Fitting a minibinder to a thioesterase-like protein

A tyrosine sits at the heart of this site, on a helix it shares with a proline and a glutamate, just ahead of a phenylalanine. It belongs to our target, a fluoroacetyl-CoA-specific thioesterase-like domain-containing protein from Bacillota. All the structures and binding effects described here are computed, and none is measured.

The target sequence: MIEHNIKEGMIFNFKKLTSPNDSCANAGSPELYFLVSTPAIIHMMIEASSEMLDDLLPKDYITIGVYVDITHENPTLVGEEIVLSTKVVKVNGNELTLEYTGSDAHGVFCKGNYVRRIVNKNKLMENSFKRFSE

The starting design, a 76-residue minibinder: MSEELEQLARKYGFSEKAIIATKALIEMAKKIKDIARIKRIVSNAKDVVKHNEPWVKPSHVDEVLDRALEEVKASK

Modelled complex:
């Protein structure tokens, strides 16, 4: 069991002015072209998690993604500033459950859950190589 | 979106996706009262098209989207 200071109830707000790279222009229906895409929001969830958690871990430990879901409550346009509000809602050993709410100037546009696991970098790489050695 | 503007966008090399998207943007913008907000939406849309349609000359993107803005304004 590793020692860390990540506690239930911790909150972090991740802000981004969305950019053209966040659009649905290269995937999906044409009508969605100018909207912020699901993959862009997932990428922001990863960034927010890293900013929130990385400095709270002992040396050689990181978090990796285990589970993600997103509910799109409303669309948001590329060019809007968004806030992803993240909260640690459960700590179970090495497993962290985060709850996300995405807002723009018009209100909530998405909600999601993101489960990350605390792992040792060296053990992760070693185990990954075992998978590929056969 | 007028047929004239649609033909201009095709002439300038807009993808069919971008043309359909511009039509949808115009219809959404017609429902917005605040002209300053419409201008920001159109400005951001220019950047999205320039990023995703690099074969279209940037000044041509500007021209199409500026005319789209004028069509929205004319609907008020």
């Amino acid at each position: 069991m590793i020692e860390h200071n990540i506690k239930e109830g911790m909150i972090f707000n991740f802000k981004k002015l969305t950019s053209p790279n966040d659009s649905c222009a290269n995937a999906g229906s044409p009508e969605l072209y100018f909207l912020v895409s699901t993959p862009a929001i997932i990428h922001m969830m990863i960034e927010a998690s890293s900013e929130m958690l990385d400095d709270l871990l002992p040396k050689d430990y990181i978090t990796i993604g285990v589970y993600v879901d997103i509910t799109h409550e409303n669309p948001t346009l590329v060019g809007e500033e968004i806030v992803l509000s993240t909260k640690v809602v459960k700590v179970n050993g090495n497993e962290l459950t985060l709850e996300y709410t995405g807002s723009d100037a018009h209100g909530v546009f998405c909600k999601g859950n993101y489960v990350r696991r605390i792992v040792n970098k060296n053990k992760l790489m070693e185990n990954s190589f075992k998978r590929f050695s056969e | 979106m007028s047929e004239e503007l649609e033909q201009l966008a095709r002439k300038y090399g807009f993808s069919e996706k971008a043309i359909i998207a511009t039509k949808a943007l115009i219809e959404m913008a017609k429902k917005i009262k605040d002209i300053a907000r419409i201008k920001r939406i159109v400005s951001n849309a220019k950047d999205v098209v320039k990023h995703n349609e690099p074969w279209v000359k940037p000044s041509h993107v500007d021209e199409v989207l500026d005319r789209a803005l004028e069509e929205v304004k004319a609907s008020k």

The binder's second helix lies across the target's Pro30, Glu31, Tyr33 and Phe34. Its third helix also meets the two aromatic rings, and stretches from the target's Leu77 and Gly79 to Pro20 and Ser23. Each mutant is made from the current lead, the best design so far, and compared with it. Substitutions are always in the binder.

K17L is a probable impairment to binding. The binder's Lys17, in helix 2, rests against the target's Pro30 and Tyr33. Leucine keeps those contacts, but nearby Ile20 on the binder loses touch with the target's Glu31. A branched hydrophobic side chain may sit less comfortably here than a flexible lysine. The starting design remains the current lead.

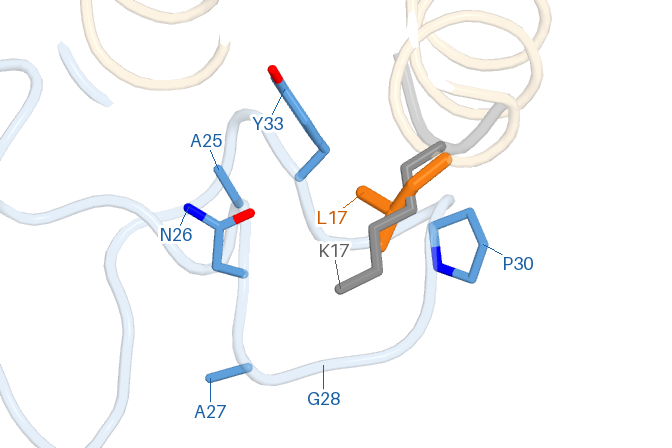
K17L beside the target's Pro30 and Tyr33, with the old side chain in gray, the new one in orange and target residues in blue. Throughout, dashed lines are the polar contacts of just the one model drawn; some don't hold up in repeat predictions, and the text doesn't count them.

With L65M, interaction with the target is expected to be essentially unaffected. Position 65 is in the binder's fourth helix, where neither leucine nor methionine makes lasting contact with the target. This conservative swap is not kept.

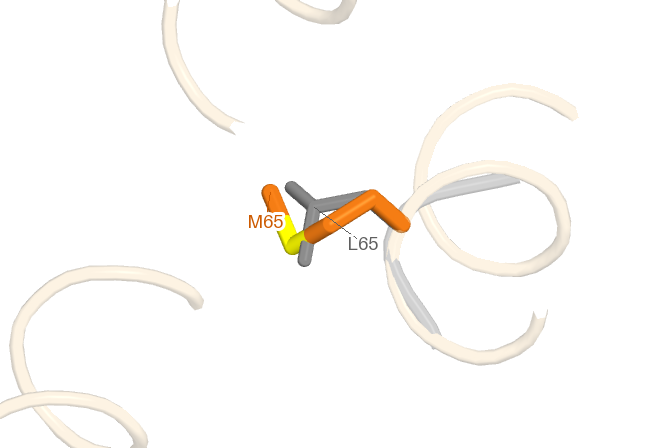
L65M, with no target residue near enough to be drawn.

In our computational screen, A21L is predicted to weaken binding greatly. The binder's Ala21, in helix 2, tucks its methyl group against the target's Tyr33 and Phe34. With leucine there, the model cannot place the binder reliably. Aromatic rings often welcome a hydrophobic partner, but only if there is room, and here there seems to be too little. Alanine stays.

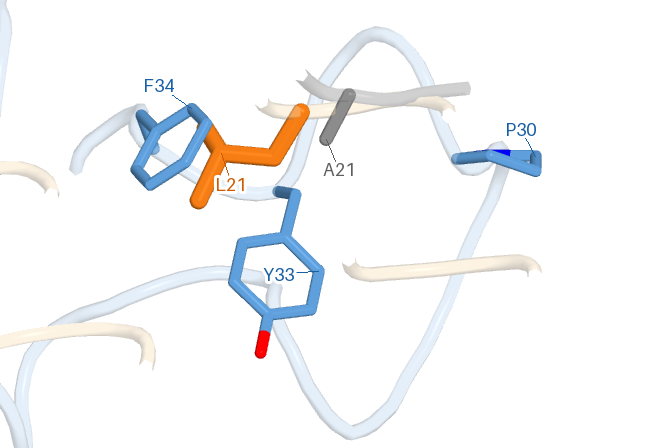
A21L laid onto the earlier design's pose, with the target's Pro30, Tyr33 and Phe34.

H51K, compared with the current lead, is predicted to reduce affinity. The binder's His51, in helix 3, lies against the target's Pro20 and Asn21. Lysine trades that packing for a hydrogen bond to Asn21. Elsewhere, the binder's Arg37 gains a salt bridge to the target's Glu80, while the binder's Asn52 loses its hydrogen bond to the target's Ser23. The new polar contacts apparently fail to cover the losses, and the histidine is retained.

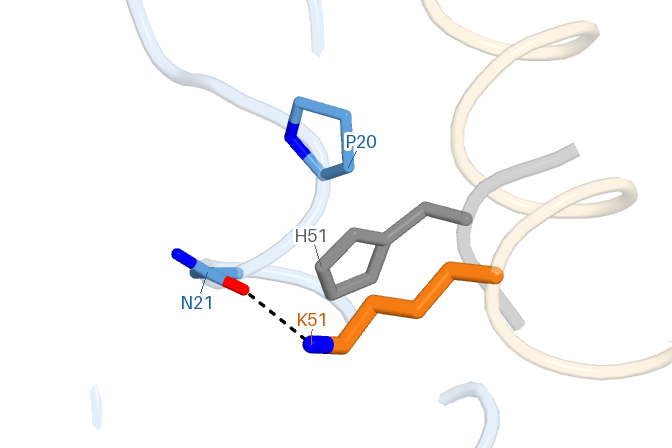
H51K next to the target's Pro20 and Asn21.

Given R37S, the model expects binding that is about the same. The binder's Arg37, in helix 3, only grazes the target's His106, and serine makes no consistent contact. Meanwhile the binder's Arg40 forms a salt bridge with the target's Glu80. The arginine at 37 seems to contribute little, but removing it brings no advantage, so the current lead stands.

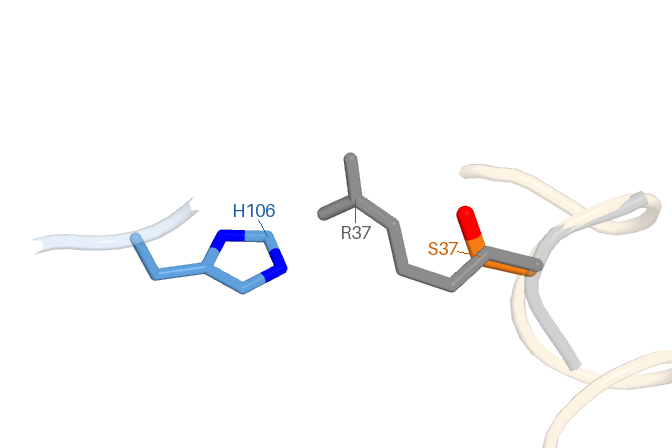
R37S near the target's His106.

L25F is a probable wash. The binder's Leu25, in helix 2, leans on the target's Phe34, and phenylalanine does likewise, though the hydrogen bond from the binder's Asn52 to the target's Ser23 disappears. Either hydrophobic side chain appears able to cover the ring, and leucine stays.

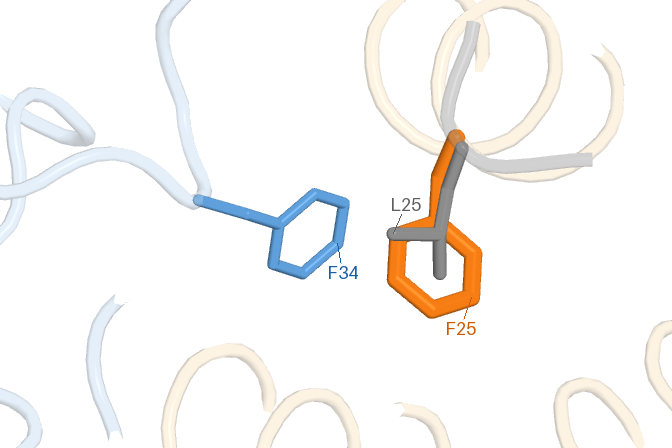
L25F against the target's Phe34.

Under D47A, the predicted interaction is largely unaffected. Aspartate and alanine at this helix 3 position both just brush the target's Pro20. The negative charge seems to matter little so far toward the edge of the interface, and the substitution is left behind.

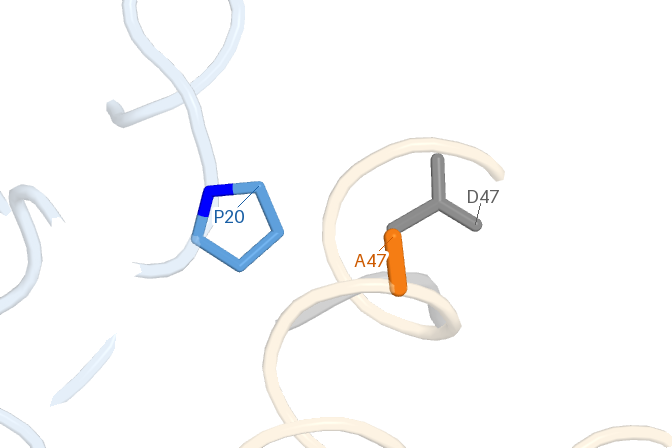
D47A near the target's Pro20.

Our screen predicts that A21E weakens binding severely. The alanine's contacts with the target's Tyr33 and Phe34 give way to a complex the model cannot settle on. Glutamate would bring extra bulk and a charge that is costly to bury, close to the target's own Glu31. Since uncharged leucine also fares badly, size alone could be enough. The current lead is unchanged.

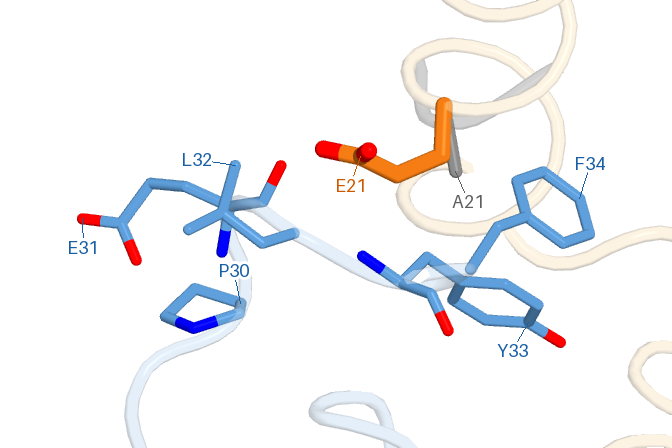
A21E with the target's Pro30, Glu31, Leu32, Tyr33 and Phe34.

A21S is predicted to lower affinity relative to the current lead. Serine still touches the target's Tyr33 and Phe34, as alanine does, and the loss is milder than with leucine or glutamate. Even an added hydroxyl may crowd this spot, and it finds no hydrogen bond on the target to repay its burial. It is not kept.

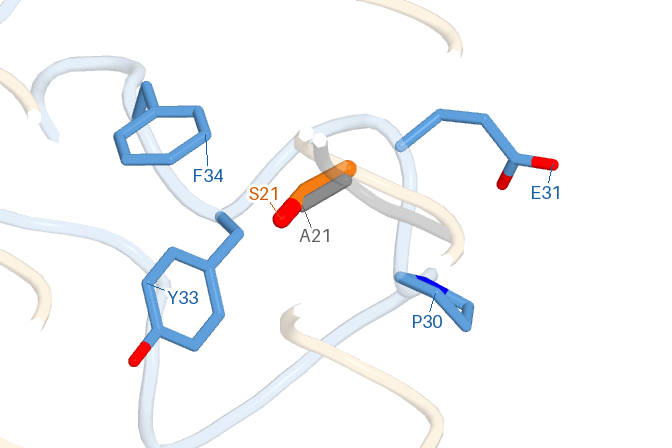
A21S with the target's Pro30, Glu31, Tyr33 and Phe34.

Given A21I, the model expects greatly diminished binding. Once more, the fit against the target's Tyr33 and Phe34 is replaced by an uncertain placement of the binder. Isoleucine branches right next to the backbone, which would be awkward in a tight space. Every side chain tried here that is larger than alanine has done worse, so alanine remains.

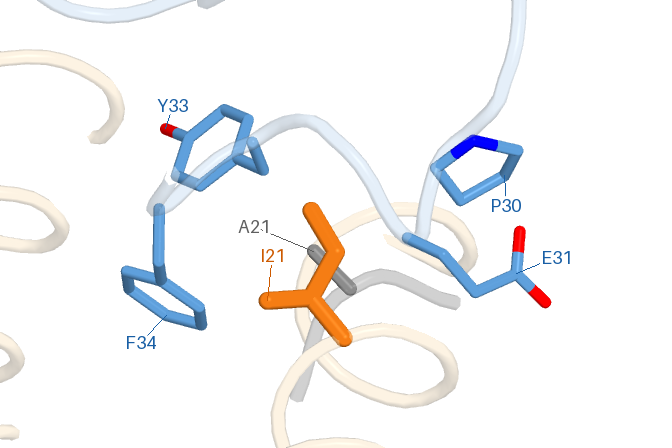
A21I with the target's Pro30, Glu31, Tyr33 and Phe34.

A29M+N52H is a probable improvement in binding. The binder's Asn52, in helix 3, hydrogen bonds to the target's Ser23 and rests on the target's Ala25. Histidine preserves both contacts and adds a hydrogen bond to the backbone of the target's Pro20, while the binder's His51 slips off the target's Asn21. Position 29, in helix 2, has no persistent target contact as alanine or methionine. The histidine, whose ring can donate and accept hydrogen bonds, is the more visible explanation, but neither substitution is tested alone. Both are carried forward into a new current lead.

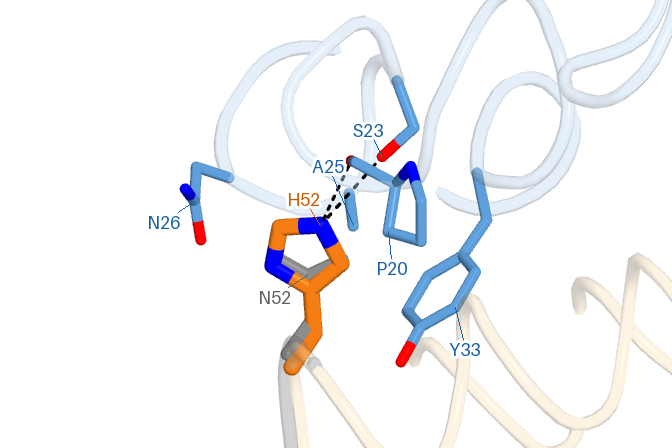
N52H among the target's Pro20, Ser23, Ala25, Asn26 and Tyr33.

With R37Y, interaction with the target is predicted to be favoured. In the current lead, the binder's Arg37 lies against the target's His106. Tyrosine keeps that packing and adds hydrogen bonds to the target's Glu80 and His106. A rigid ring tipped with a hydroxyl plausibly suits this pair better than a mobile arginine does. The neutral result with serine therefore seems to have marked an underused position. This mutant becomes the current lead.

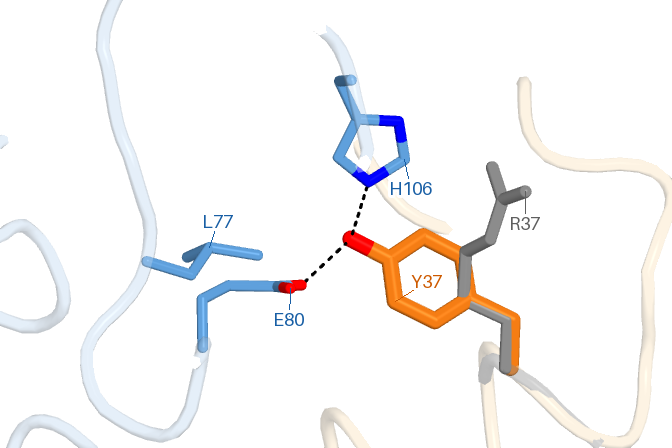
R37Y with the target's Leu77, Glu80 and His106.

In our screen, K17Y+L25E is predicted to weaken binding. In the current lead, the binder's Lys17 hydrogen bonds to the backbone of the target's Ala25 and Gly28, besides touching Pro30 and Tyr33. Tyrosine keeps all of this except the bond to Ala25, and also touches the target's Asn26. Glutamate at binder position 25 still meets the target's Phe34, but puts a charge against a hydrophobic ring. The binder also loses its Ile20 contact with the target's Glu31 and its His52 hydrogen bond to the target's Asn26. Either substitution could be responsible, and neither is kept.

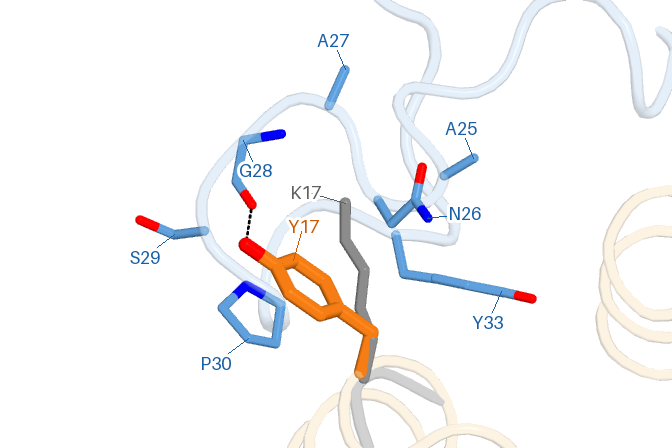
K17Y alongside the target's loop from Ala25 to Ser29, plus Pro30 and Tyr33.

K17G, compared with the current lead, is predicted to roughly preserve affinity. Glycine gives up the lysine's hydrogen bonds to the target backbone and only skims the target's Pro30 and Tyr33. The binder's His52 also lets go of the target's Asn26. The contacts alone do not explain why this costs so little, though exposed hydrogen bonds often gain little over bonds to water. Lysine stays.

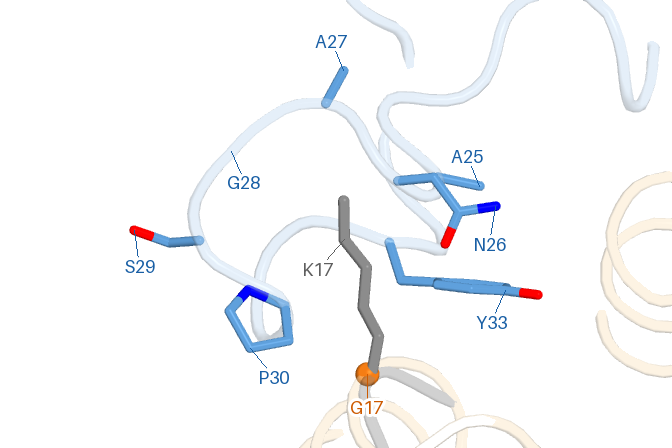
K17G alongside the target's loop from Ala25 to Ser29, plus Pro30 and Tyr33.

Given A21G, the model expects improved binding. The methyl group's packing on the target's Tyr33 and Phe34 is gone, and the binder's Gly21 instead makes a main-chain hydrogen bond with the backbone of the target's Pro30. The binder's Lys17 also gains packing on the target's Ala25 and a hydrogen bond to the backbone of Ala27. Glycine usually costs a helix some stability, but here it probably lets the two backbones draw closer. That reading fits the whole series: glycine ranks above alanine, alanine above serine, and the larger residues far below. The mutant takes over as the current lead.

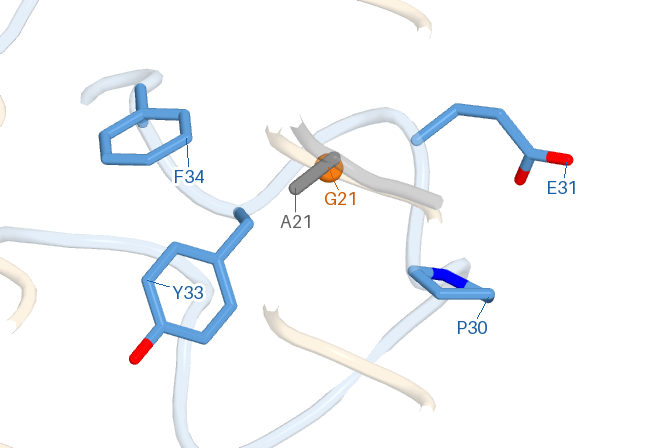
A21G with the target's Pro30, Glu31, Tyr33 and Phe34.

A45L is a probable impairment to binding. The binder's Ala45, in helix 3, sits against the target's Phe34, and leucine touches the same ring without gaining another partner. The contacts show no obvious cause, but the extra bulk may crowd an already filled space. Alanine is retained.

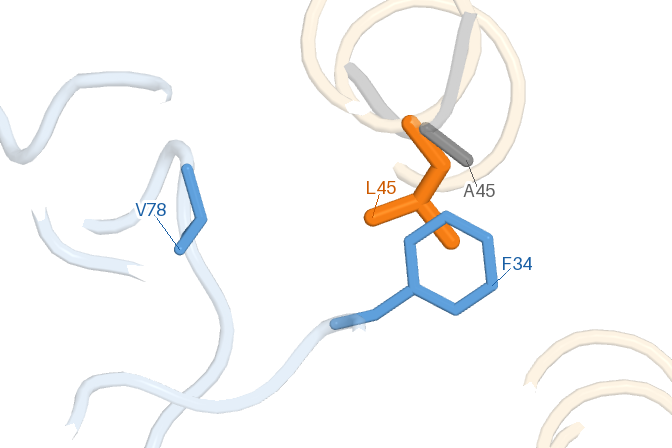
A45L beside the target's Phe34 and Val78.

Under I20T+I41F, the interaction is predicted to be strongly disfavoured. Threonine at position 20, in the binder's helix 2, still meets the target's Pro30 and Glu31. Phenylalanine at 41, in helix 3, still meets the target's Leu77. The one contact lost is the hydrogen bond from the binder's Lys17 to the backbone of the target's Ala27, which seems too little to explain the drop. Threonine offers less hydrophobic surface and phenylalanine needs more room, but their effects cannot be separated. Both isoleucines stay.

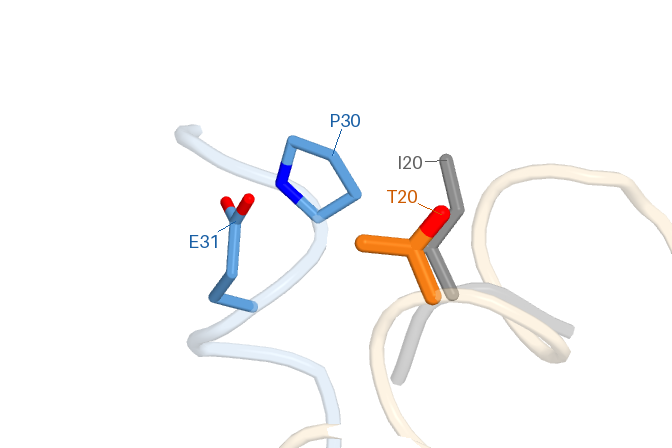
I20T against the target's Pro30 and Glu31.

Our screen predicts that K17Y+N44L weakens binding sharply. The binder's Lys17 now hydrogen bonds to the backbone of the target's Cys24, Ala25, Ala27 and Gly28. Tyrosine loses these bonds and the packing on Ala25, keeping only the target's Pro30 and Tyr33. At position 44, in helix 3, leucine rests on the target's Gly79 just as asparagine does. Both mutants containing Tyr17 fare poorly, but each carries another substitution, so the tyrosine cannot be singled out. The current lead holds.

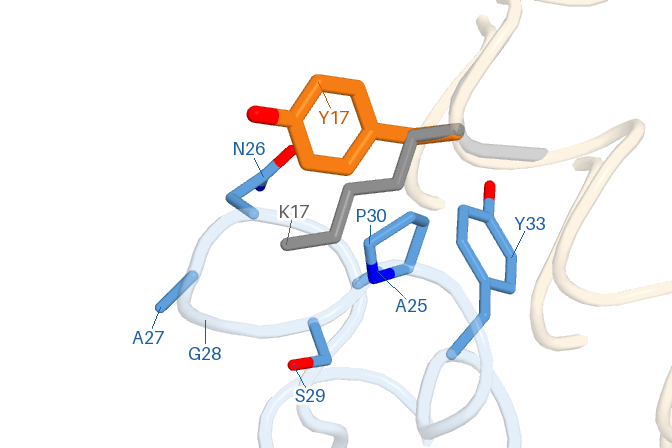
K17Y with the target's loop from Ala25 to Ser29, plus Pro30 and Tyr33.

K17A is predicted to leave affinity about level with the current lead. Alanine drops all of the lysine's hydrogen bonds and touches only the target's Tyr33. Together with the glycine result, this suggests that the lysine's impressive network is worth little overall, and that bulky replacements suffer more from what they add than from what they remove. The substitution is not adopted.

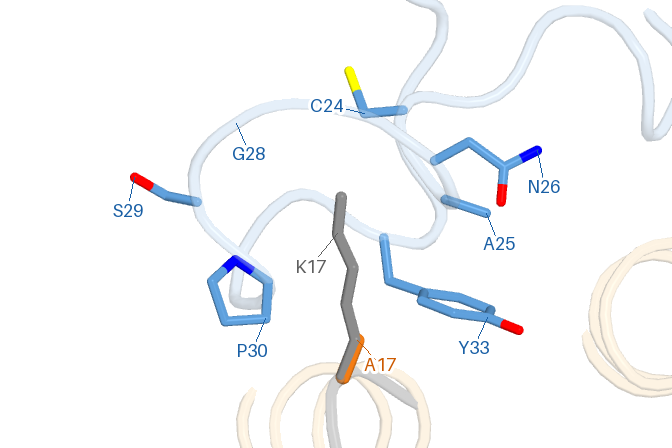
K17A with the target's Cys24, Ala25, Asn26, Gly28, Pro30 and Tyr33.

The best design overall is A21G+A29M+R37Y+N52H. It is predicted to bind far better than the starting design, and the model is confident about its interface.

Its sequence: MSEELEQLARKYGFSEKAIIGTKALIEMMKKIKDIAYIKRIVSNAKDVVKHHEPWVKPSHVDEVLDRALEEVKASK

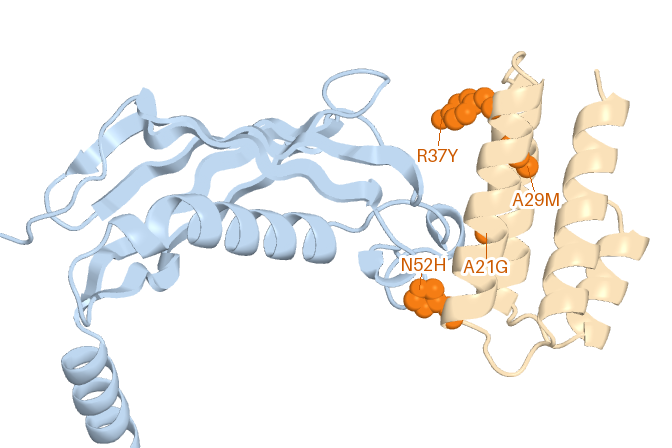
The whole final complex, with the target in pale blue, the binder in pale orange and side chains that differ from the start as orange spheres.

The predictions favour a very close approach to the target's Pro30, Tyr33 and Phe34. That means glycine at binder position 21 and alanine over leucine at 45. Around them, the binder's Ala18, Leu25, Val48 and Val49 cover the aromatic rings, with phenylalanine tolerated at 25, and Glu53 hydrogen bonds to Tyr33. The binder's Ile20 and Ile41, facing the target's Pro30 and Leu77, are best left alone, although they are only tested together.

At the edges, the predictions favour rings that can also hydrogen bond: Tyr37 for the target's Glu80 and His106, and His52, tested only with Met29, for the target's Pro20 backbone, Ser23 and Asn26. Histidine is also preferred to lysine at 51. Binder position 17 accepts lysine, alanine or glycine, while 47 and 65 are indifferent to the swaps tried. The models argue against leucine at 17, counsel caution with tyrosine there, and most clearly disfavour added bulk at 21.